Side-chain replacements in a nanobody against a Planctomycetota nucleotidyl transferase domain protein

A tryptophan on a helix, with other aromatic residues and several aspartates sharing its surface, marks the site studied here. The target is a polymerase nucleotidyl transferase domain-containing protein from unclassified Planctomycetota, and the binder is a 119-residue nanobody. All structures and binding effects are computed rather than measured.

Target sequence: MRELHAWAAELRKRRPEVQKVGLFGSYATDTYGPRSDADLLIILRASDKPFRDRIPEFLPAGLSVPCDVFPYTTDEIESLQRDGSPWIKHILKEVLWL

Starting nanobody sequence: QVQLQESGGGLVQAGGSLRLSCAASGTISSYPAMGWYRQAPGKQREWVAGILRGGYGFYADFVKGRFTISRDNAKNTVFLQMNSLKPEDTAVYYCNRAPPGGVDEDDPWGKGTQVTVSS

Modelled complex:
């Protein structure tokens, strides 16, 4: 947990487009096992890349746990919320902001 | 570049069960999440369930514990176990990657698998 907070703080300093970083999935609901990934929601102010191409830019290196990242722009999040997406509703309900 | 093959649909009586499978090939296994969607005639495609690479599942509210999503990462296969089926579950079911809002809408959908639930 402290490791993820430190990483998120440094990411916001290093990458000004990063607005917020959150933890969701098994780590946020305390249902993780020894091989579980930490699932990271990253809110970007903007991006000129498709979602798939953002992933390598934001994957943590050197952390003690494997991570997956979900780097969405604020416009994408707002559009999903506006459309009533159950996917984004579930993620935002459980997310722990770092 | 991505091939998605849905299977396991069929005709079943209300209260029955079906297990859907989705075989994925190509680069789709690099996505951190997969999902099931469905589309009934005259309606928009709607999200049913999603699953993270680690096996954590999310479900639409209408599922209410009746469906279970799972995956076999070694075989690049995603499953949807559907129990207590209702006539309103009748639809073509599709799988795809599940990053909402960032999904490339130009990605081809598979043919889907028809689920028909009779009363």
């Amino acid at each position: 947990m402290r490791e993820l907070h430190a990483w998120a703080a440094e990411l916001r300093k290093r990458r000004p487009e990063v607005q917020k970083v959150g933890l969701f999935g098994s780590y946020a609901t305390d249902t993780y096992g020894p091989r579980s990934d930490a699932d990271l929601l990253i809110i970007l102010r903007a991006s000129d890349k498709p979602f798939r191409d953002r992933i390598p830019e934001f994957l943590p290196a050197g952390l003690s746990v494997p991570c997956d990242v979900f780097p969405y722009t604020t416009d994408e999040i707002e559009s999903l919320q506006r459309d009533g997406s159950p996917w984004i509703k579930h993620i935002l309900k459980e997310v722990l902001w770092l | 570049q991505v091939q998605l093959q849905e299977s396991g649909g069929g005709l079943v009586q209300a209260g029955g069960s079906l297990r859907l499978s989705c075989a994925a090939s190509g680069t789709i296994s690099s996505y951190p999440a997969m999902g099931w969607y469905r589309q009934a005639p005259g309606k928009q495609r709607e999200w049913v369930a999603g699953i993270l690479r680690g096996g954590y599942g999310f479900y639409a509210d209408f599922v209410k514990g009746r469906f279970t999503i799972s995956r076999d990462n070694a075989k690049n296969t995603v499953f949807l176990q559907m129990n207590s089926l209702k006539p309103e579950d009748t639809a073509v079911y599709y799988c795809n990657r599940a990053p909402p809002g960032g999904v490339d809408e130009d990605d081809p959908w598979g043919k889907g698998t028809q689920v028909t639930v009779s009363s």

Numbering runs sequentially along each chain, not by an antibody scheme, and all replacements are in the binder. In the starting model, binder A33, W47, A98 and P100 surround the tryptophan, target W87. The parent sequence is the best design at each step.

R53G with P99I is likely a large setback for binding. In the parent sequence, R53 in CDR2 forms a salt bridge with target D68, and P99 in CDR3 rests on target F51. The variant has no reliable bound structure. Losing the charge pair or the rigid proline could be responsible.

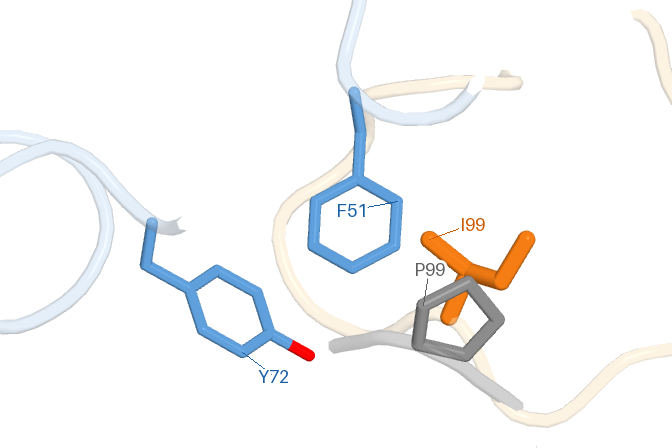
P99I near target F51 and Y72, with the old side chain gray, the new one orange and target residues blue. In every panel, a dashed line is a polar contact in that particular model; the text goes by what most predictions agree on, which may be fewer bonds.

D107N is likely neutral for binding relative to the parent sequence. Neither side chain at this CDR3 position holds a steady target contact, which may explain the indifference. Binder P99 trades target F51 for L80 and W87, and the replacement is not kept.

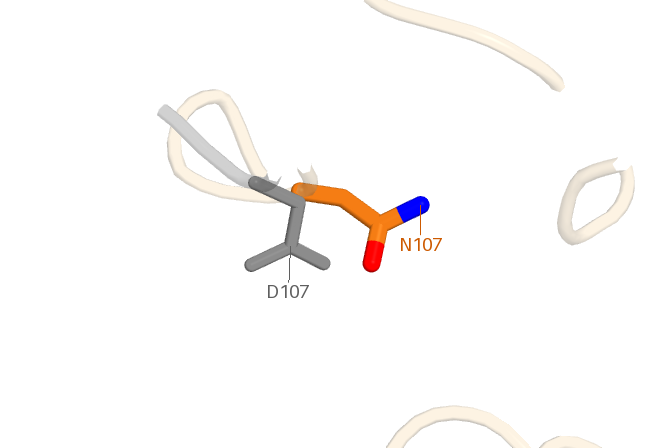
D107N, with no target residue near enough to draw.

The variant with L52F, R53F, F58N and G101M is predicted to bind far less strongly than the parent sequence, and it cannot be placed with confidence. It enlarges binder L52, which lies against target F24, D39 and F70, and removes the arginine that pairs with target D68. It also puts a small polar group where binder F58 meets target F24, H90 and I91. Any of these could contribute.

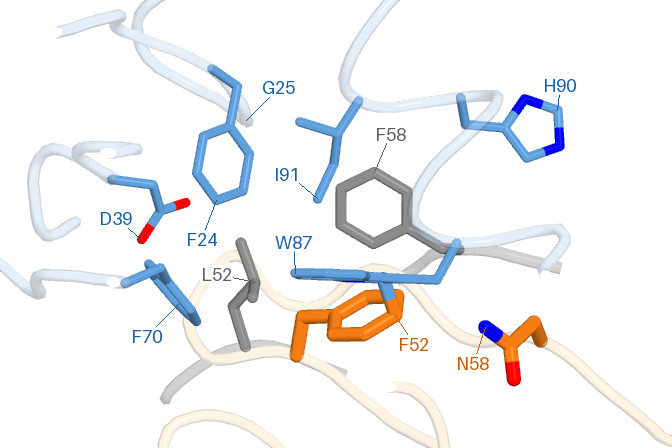
L52F and F58N with target F24, D39, F70, H90 and I91.

In terms of predicted binding, Y31L with Y56N is a step backward. Y56 in CDR2 lies over target G25 and S26 and hydrogen-bonds to target E94, whereas the shorter asparagine only grazes the first two. In CDR1, leucine keeps little of the contact Y31 makes with target R52. Lost reach is a plausible cause at either position.

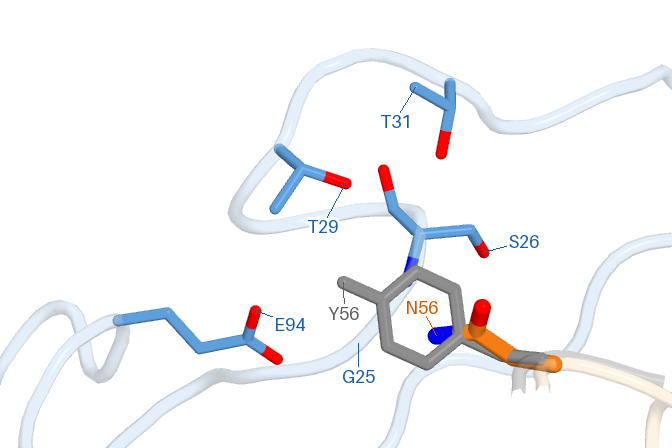
Y56N with target G25, S26 and E94.

Our calculations indicate that P32N with G50A is roughly neutral toward complex formation. Binder N32 gives up target I55 but hydrogen-bonds to the backbone of target V69, while the new methyl of A50 meets target W87. Binder Y31, A33 and P99 each lose a contact, so gains and losses may cancel. Neither replacement is retained.

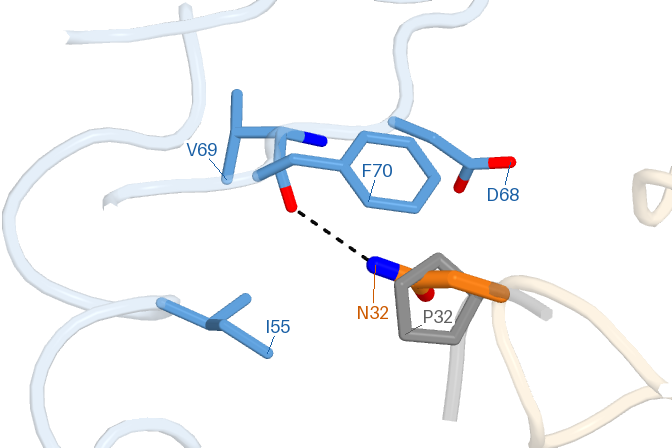
P32N with target I55, D68, V69 and F70.

For G50P, L52F, F58P and P99W together, predicted affinity shows a steep decline from the parent sequence. No dependable complex emerges. The prolines may distort the CDR2 backbone, and the larger rings may not fit where binder L52 meets target F70 and binder P99 meets target F51.

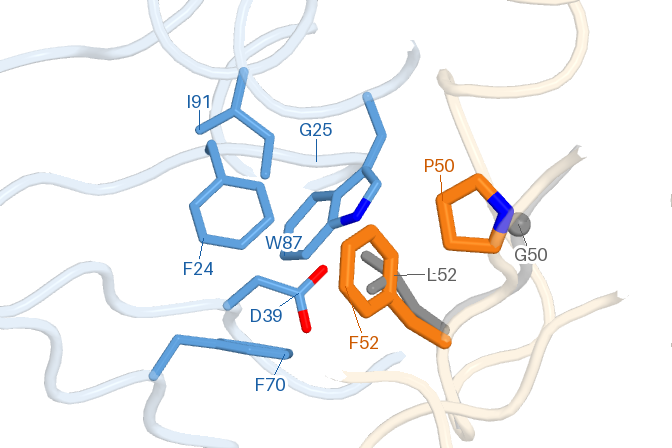
L52F and G50P with target F24, D39, F70 and W87.

L52H with A98D is likely a major setback for binding. Both replace nonpolar side chains that touch aromatic rings, L52 at target F24 and F70, and A98 at target W87. Burying polar or charged groups there could be costly, although the model is too uncertain to show new contacts.

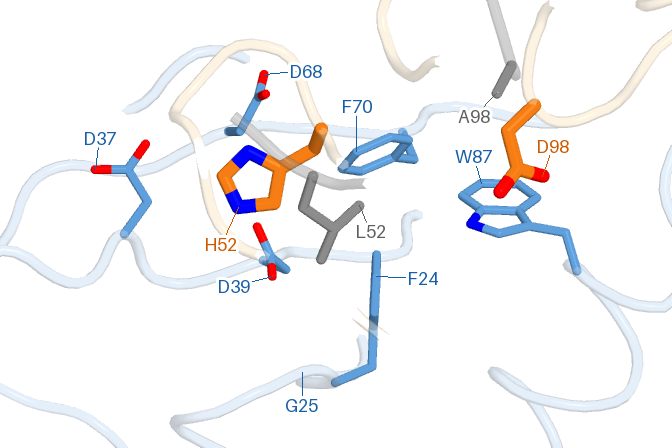
L52H and A98D with target F24, D39, F70 and W87.

F58I with G102L is likely beneficial for binding relative to the parent sequence. The branched I58 keeps target H90 and exchanges target F24 and I91 for W87. L102 in CDR3 reaches target F51, Y72 and E76, where glycine has no steady contact, and binder Y56 gains a hydrogen bond to target H90. Either replacement could supply the benefit, and both enter the parent sequence.

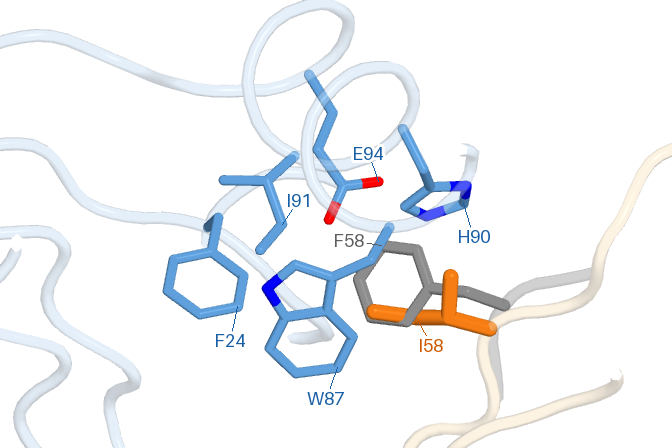
F58I with target F24, W87, H90 and I91.

The variant with P32R, A33T, L52V and L102G is predicted to bind more strongly than the parent sequence. R32 extends along target I55 and L59 and takes over the salt bridge to target D68 from binder R53, which now hydrogen-bonds to the backbone of target C67. T33 stays on target W87, and the smaller V52 sits against target D39 and F70. Binder I58 gains target I91, and the P100 backbone bonds to target Y72. These changes apparently outweigh the contacts surrendered with L102. All four are carried forward, returning position 102 to glycine.

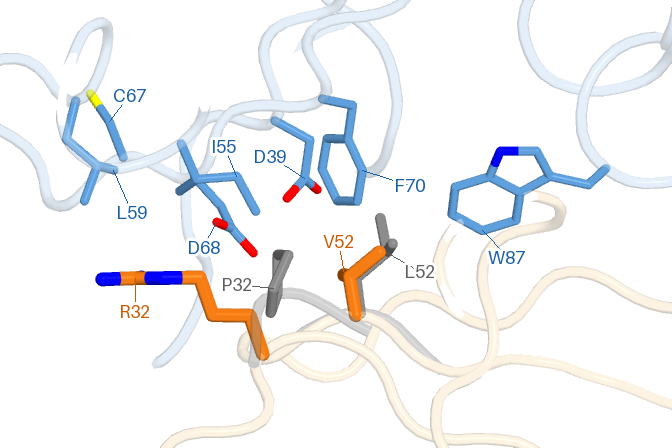
L52V and P32R with target D39, I55, L59, D68 and F70.

In terms of modelled binding, combining R32N, T33W, R53N and D107K is a long step backward. In the parent sequence, binder R32, R53 and D107 form salt bridges with target D68, D37 and R52, respectively, and all of these disappear. W33 touches target F70 as well as W87, but that seemingly cannot offset the lost charge pairing.

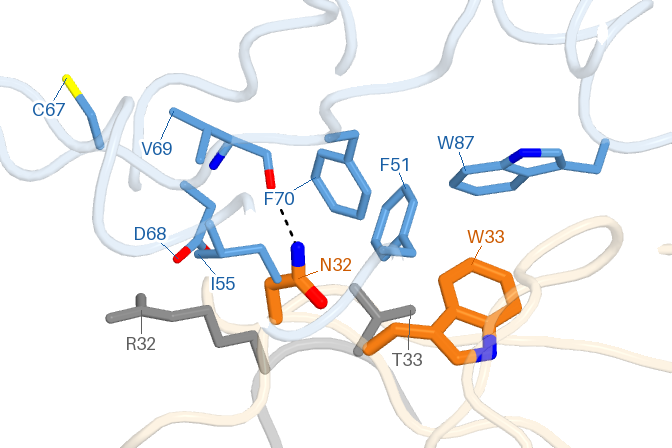
R32N and T33W with target I55, D68, F70 and W87.

Our calculations indicate that R32Y, P99F, P100M and G102P together strongly disfavor complex formation. Y32 loses the salt bridge to target D68, F99 leaves target W87 for F51 and R52, and M100 keeps the backbone bond to target Y72. The nanobody shifts, separating its W47 from target W87. Moving the prolines may reshape CDR3 at a cost the new contacts do not repay.

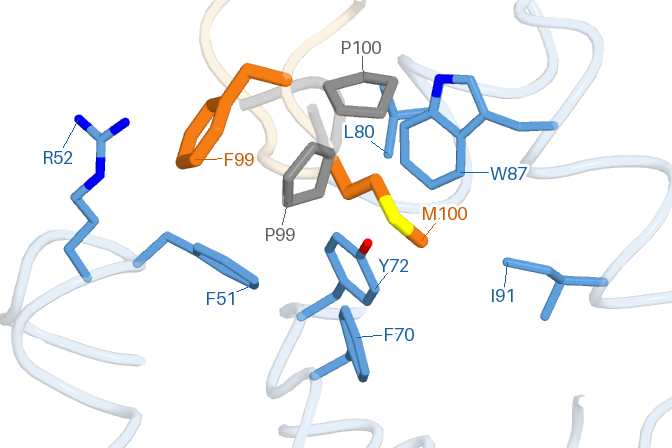
P100M and P99F with target F51, R52, F70, Y72 and W87.

For S29I, predicted affinity shows a decline from the parent sequence. This CDR1 position has no steady target contact in either form, so its own contacts do not explain the result. Binder R32 loses target L59 and its salt bridge to target D68, which may reflect an indirect effect on the loop.

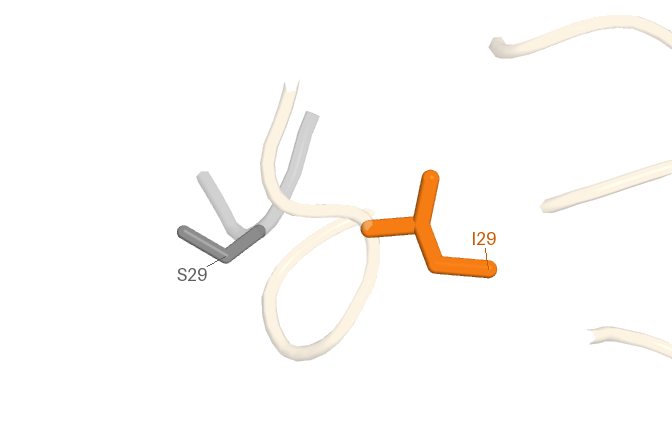
S29I, with no target residue within drawing range.

Y56F is likely a large setback for binding. Phenylalanine still lies against target G25, S26 and E94, but it cannot make the tyrosine's hydrogen bonds to target H90 and E94. Because only the hydroxyl is removed, this variant points directly to those bonds as an important part of the modelled interface.

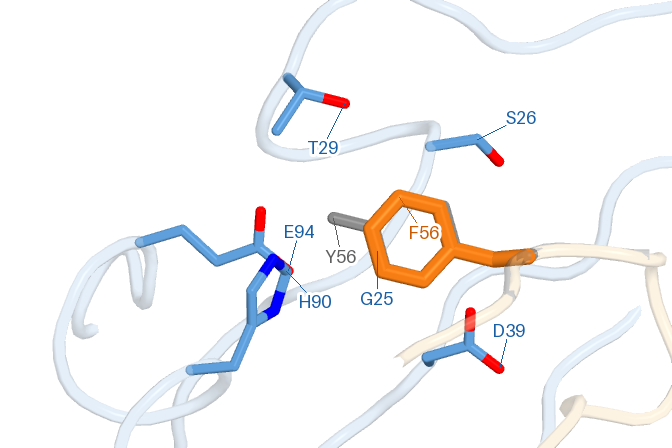
Y56F with target G25, S26, H90 and E94.

The combination of T33S, V52A, G54A and G101D is likely very detrimental to binding relative to the parent sequence. It yields no trustworthy placement. Trimming T33 and V52 may loosen packing on target W87 and F70. Alanine might also crowd target R35, S36 and D37, and aspartate brings a charge near target F51.

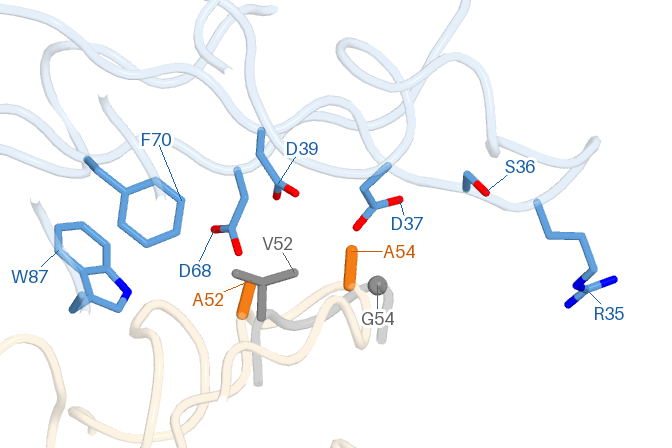
V52A and G54A with target R35, S36, D37, D39 and F70.

The variant with V52F, R53A, Y56E and I58R is expected to bind far less strongly than the parent sequence. Its bound position is uncertain, but the parent contacts suggest several conflicts. A53 cannot pair with target D37, E56 would face the like charge of target E94, and R58 would bring a charge against target W87 and I91.

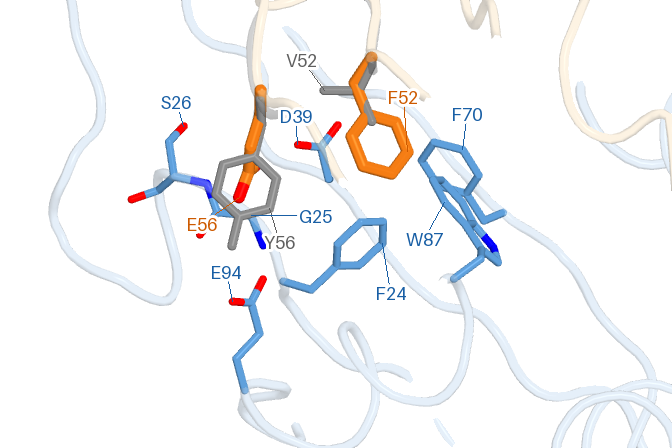
Y56E and V52F, laid onto the parent pose, with target G25, S26, D39, F70 and E94.

In terms of predicted binding, A98G is an improvement over the parent sequence, and it is kept. In this background neither residue steadily touches the target, so contacts do not explain the gain. Glycine may let CDR3 adopt a more favorable backbone conformation ahead of P99 and P100.

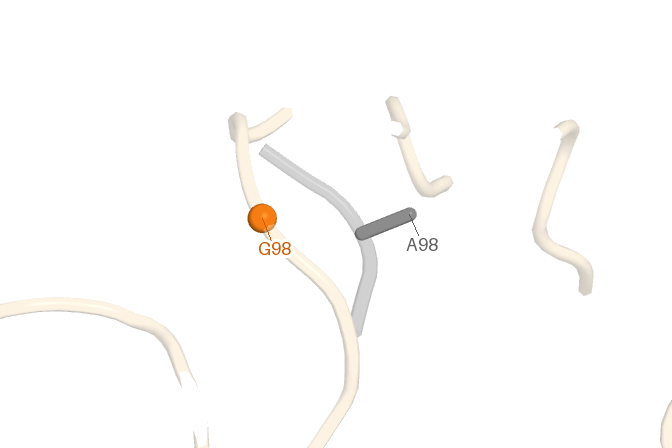
A98G, with no target residue close enough to show.

This variant is the best design overall and is predicted to bind far better than the starting nanobody. It carries P32R, A33T, L52V, F58I and A98G, and its interface is modelled with confidence.

Final sequence: QVQLQESGGGLVQAGGSLRLSCAASGTISSYRTMGWYRQAPGKQREWVAGIVRGGYGIYADFVKGRFTISRDNAKNTVFLQMNSLKPEDTAVYYCNRGPPGGVDEDDPWGKGTQVTVSS

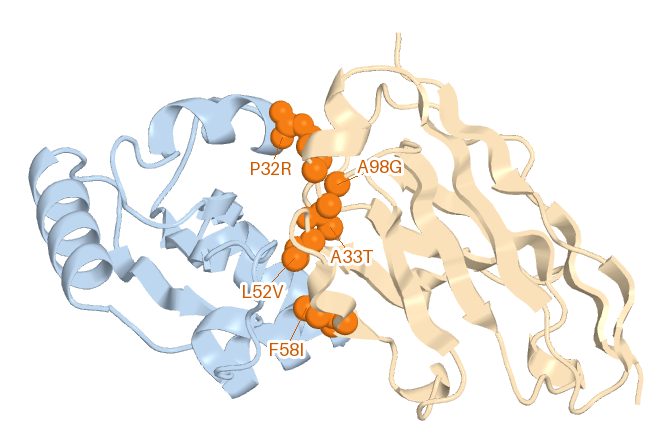
The final complex, with the target pale blue, the binder pale orange and side chains that differ from the start as orange spheres.

The predictions favor a binder that encloses target W87 with T33, W47, I58, P99 and P100, with the P100 backbone bonded to target Y72. The clearest side-chain requirement is tyrosine at binder position 56, whose hydroxyl reaches target H90 and E94. Glycine is favored over alanine at 98, and a medium-sized aliphatic residue appears to suit 52, against target D39 and F70. Complementary charges complete the site: binder R53 pairs with target D37, binder D61 with target K89, and binder D104 and D107 with target R52. Binder R32 rests on target I55, but its salt bridge to target D68 is absent from the final model and may be dispensable.

The predictions argue against removing the Y56 hydroxyl or placing isoleucine at binder position 29. They also disfavor aromatic residues at 52, loss of arginine at 53, polar residues or proline at 58, and replacement of P99, although these cautions rest on variants with several simultaneous changes.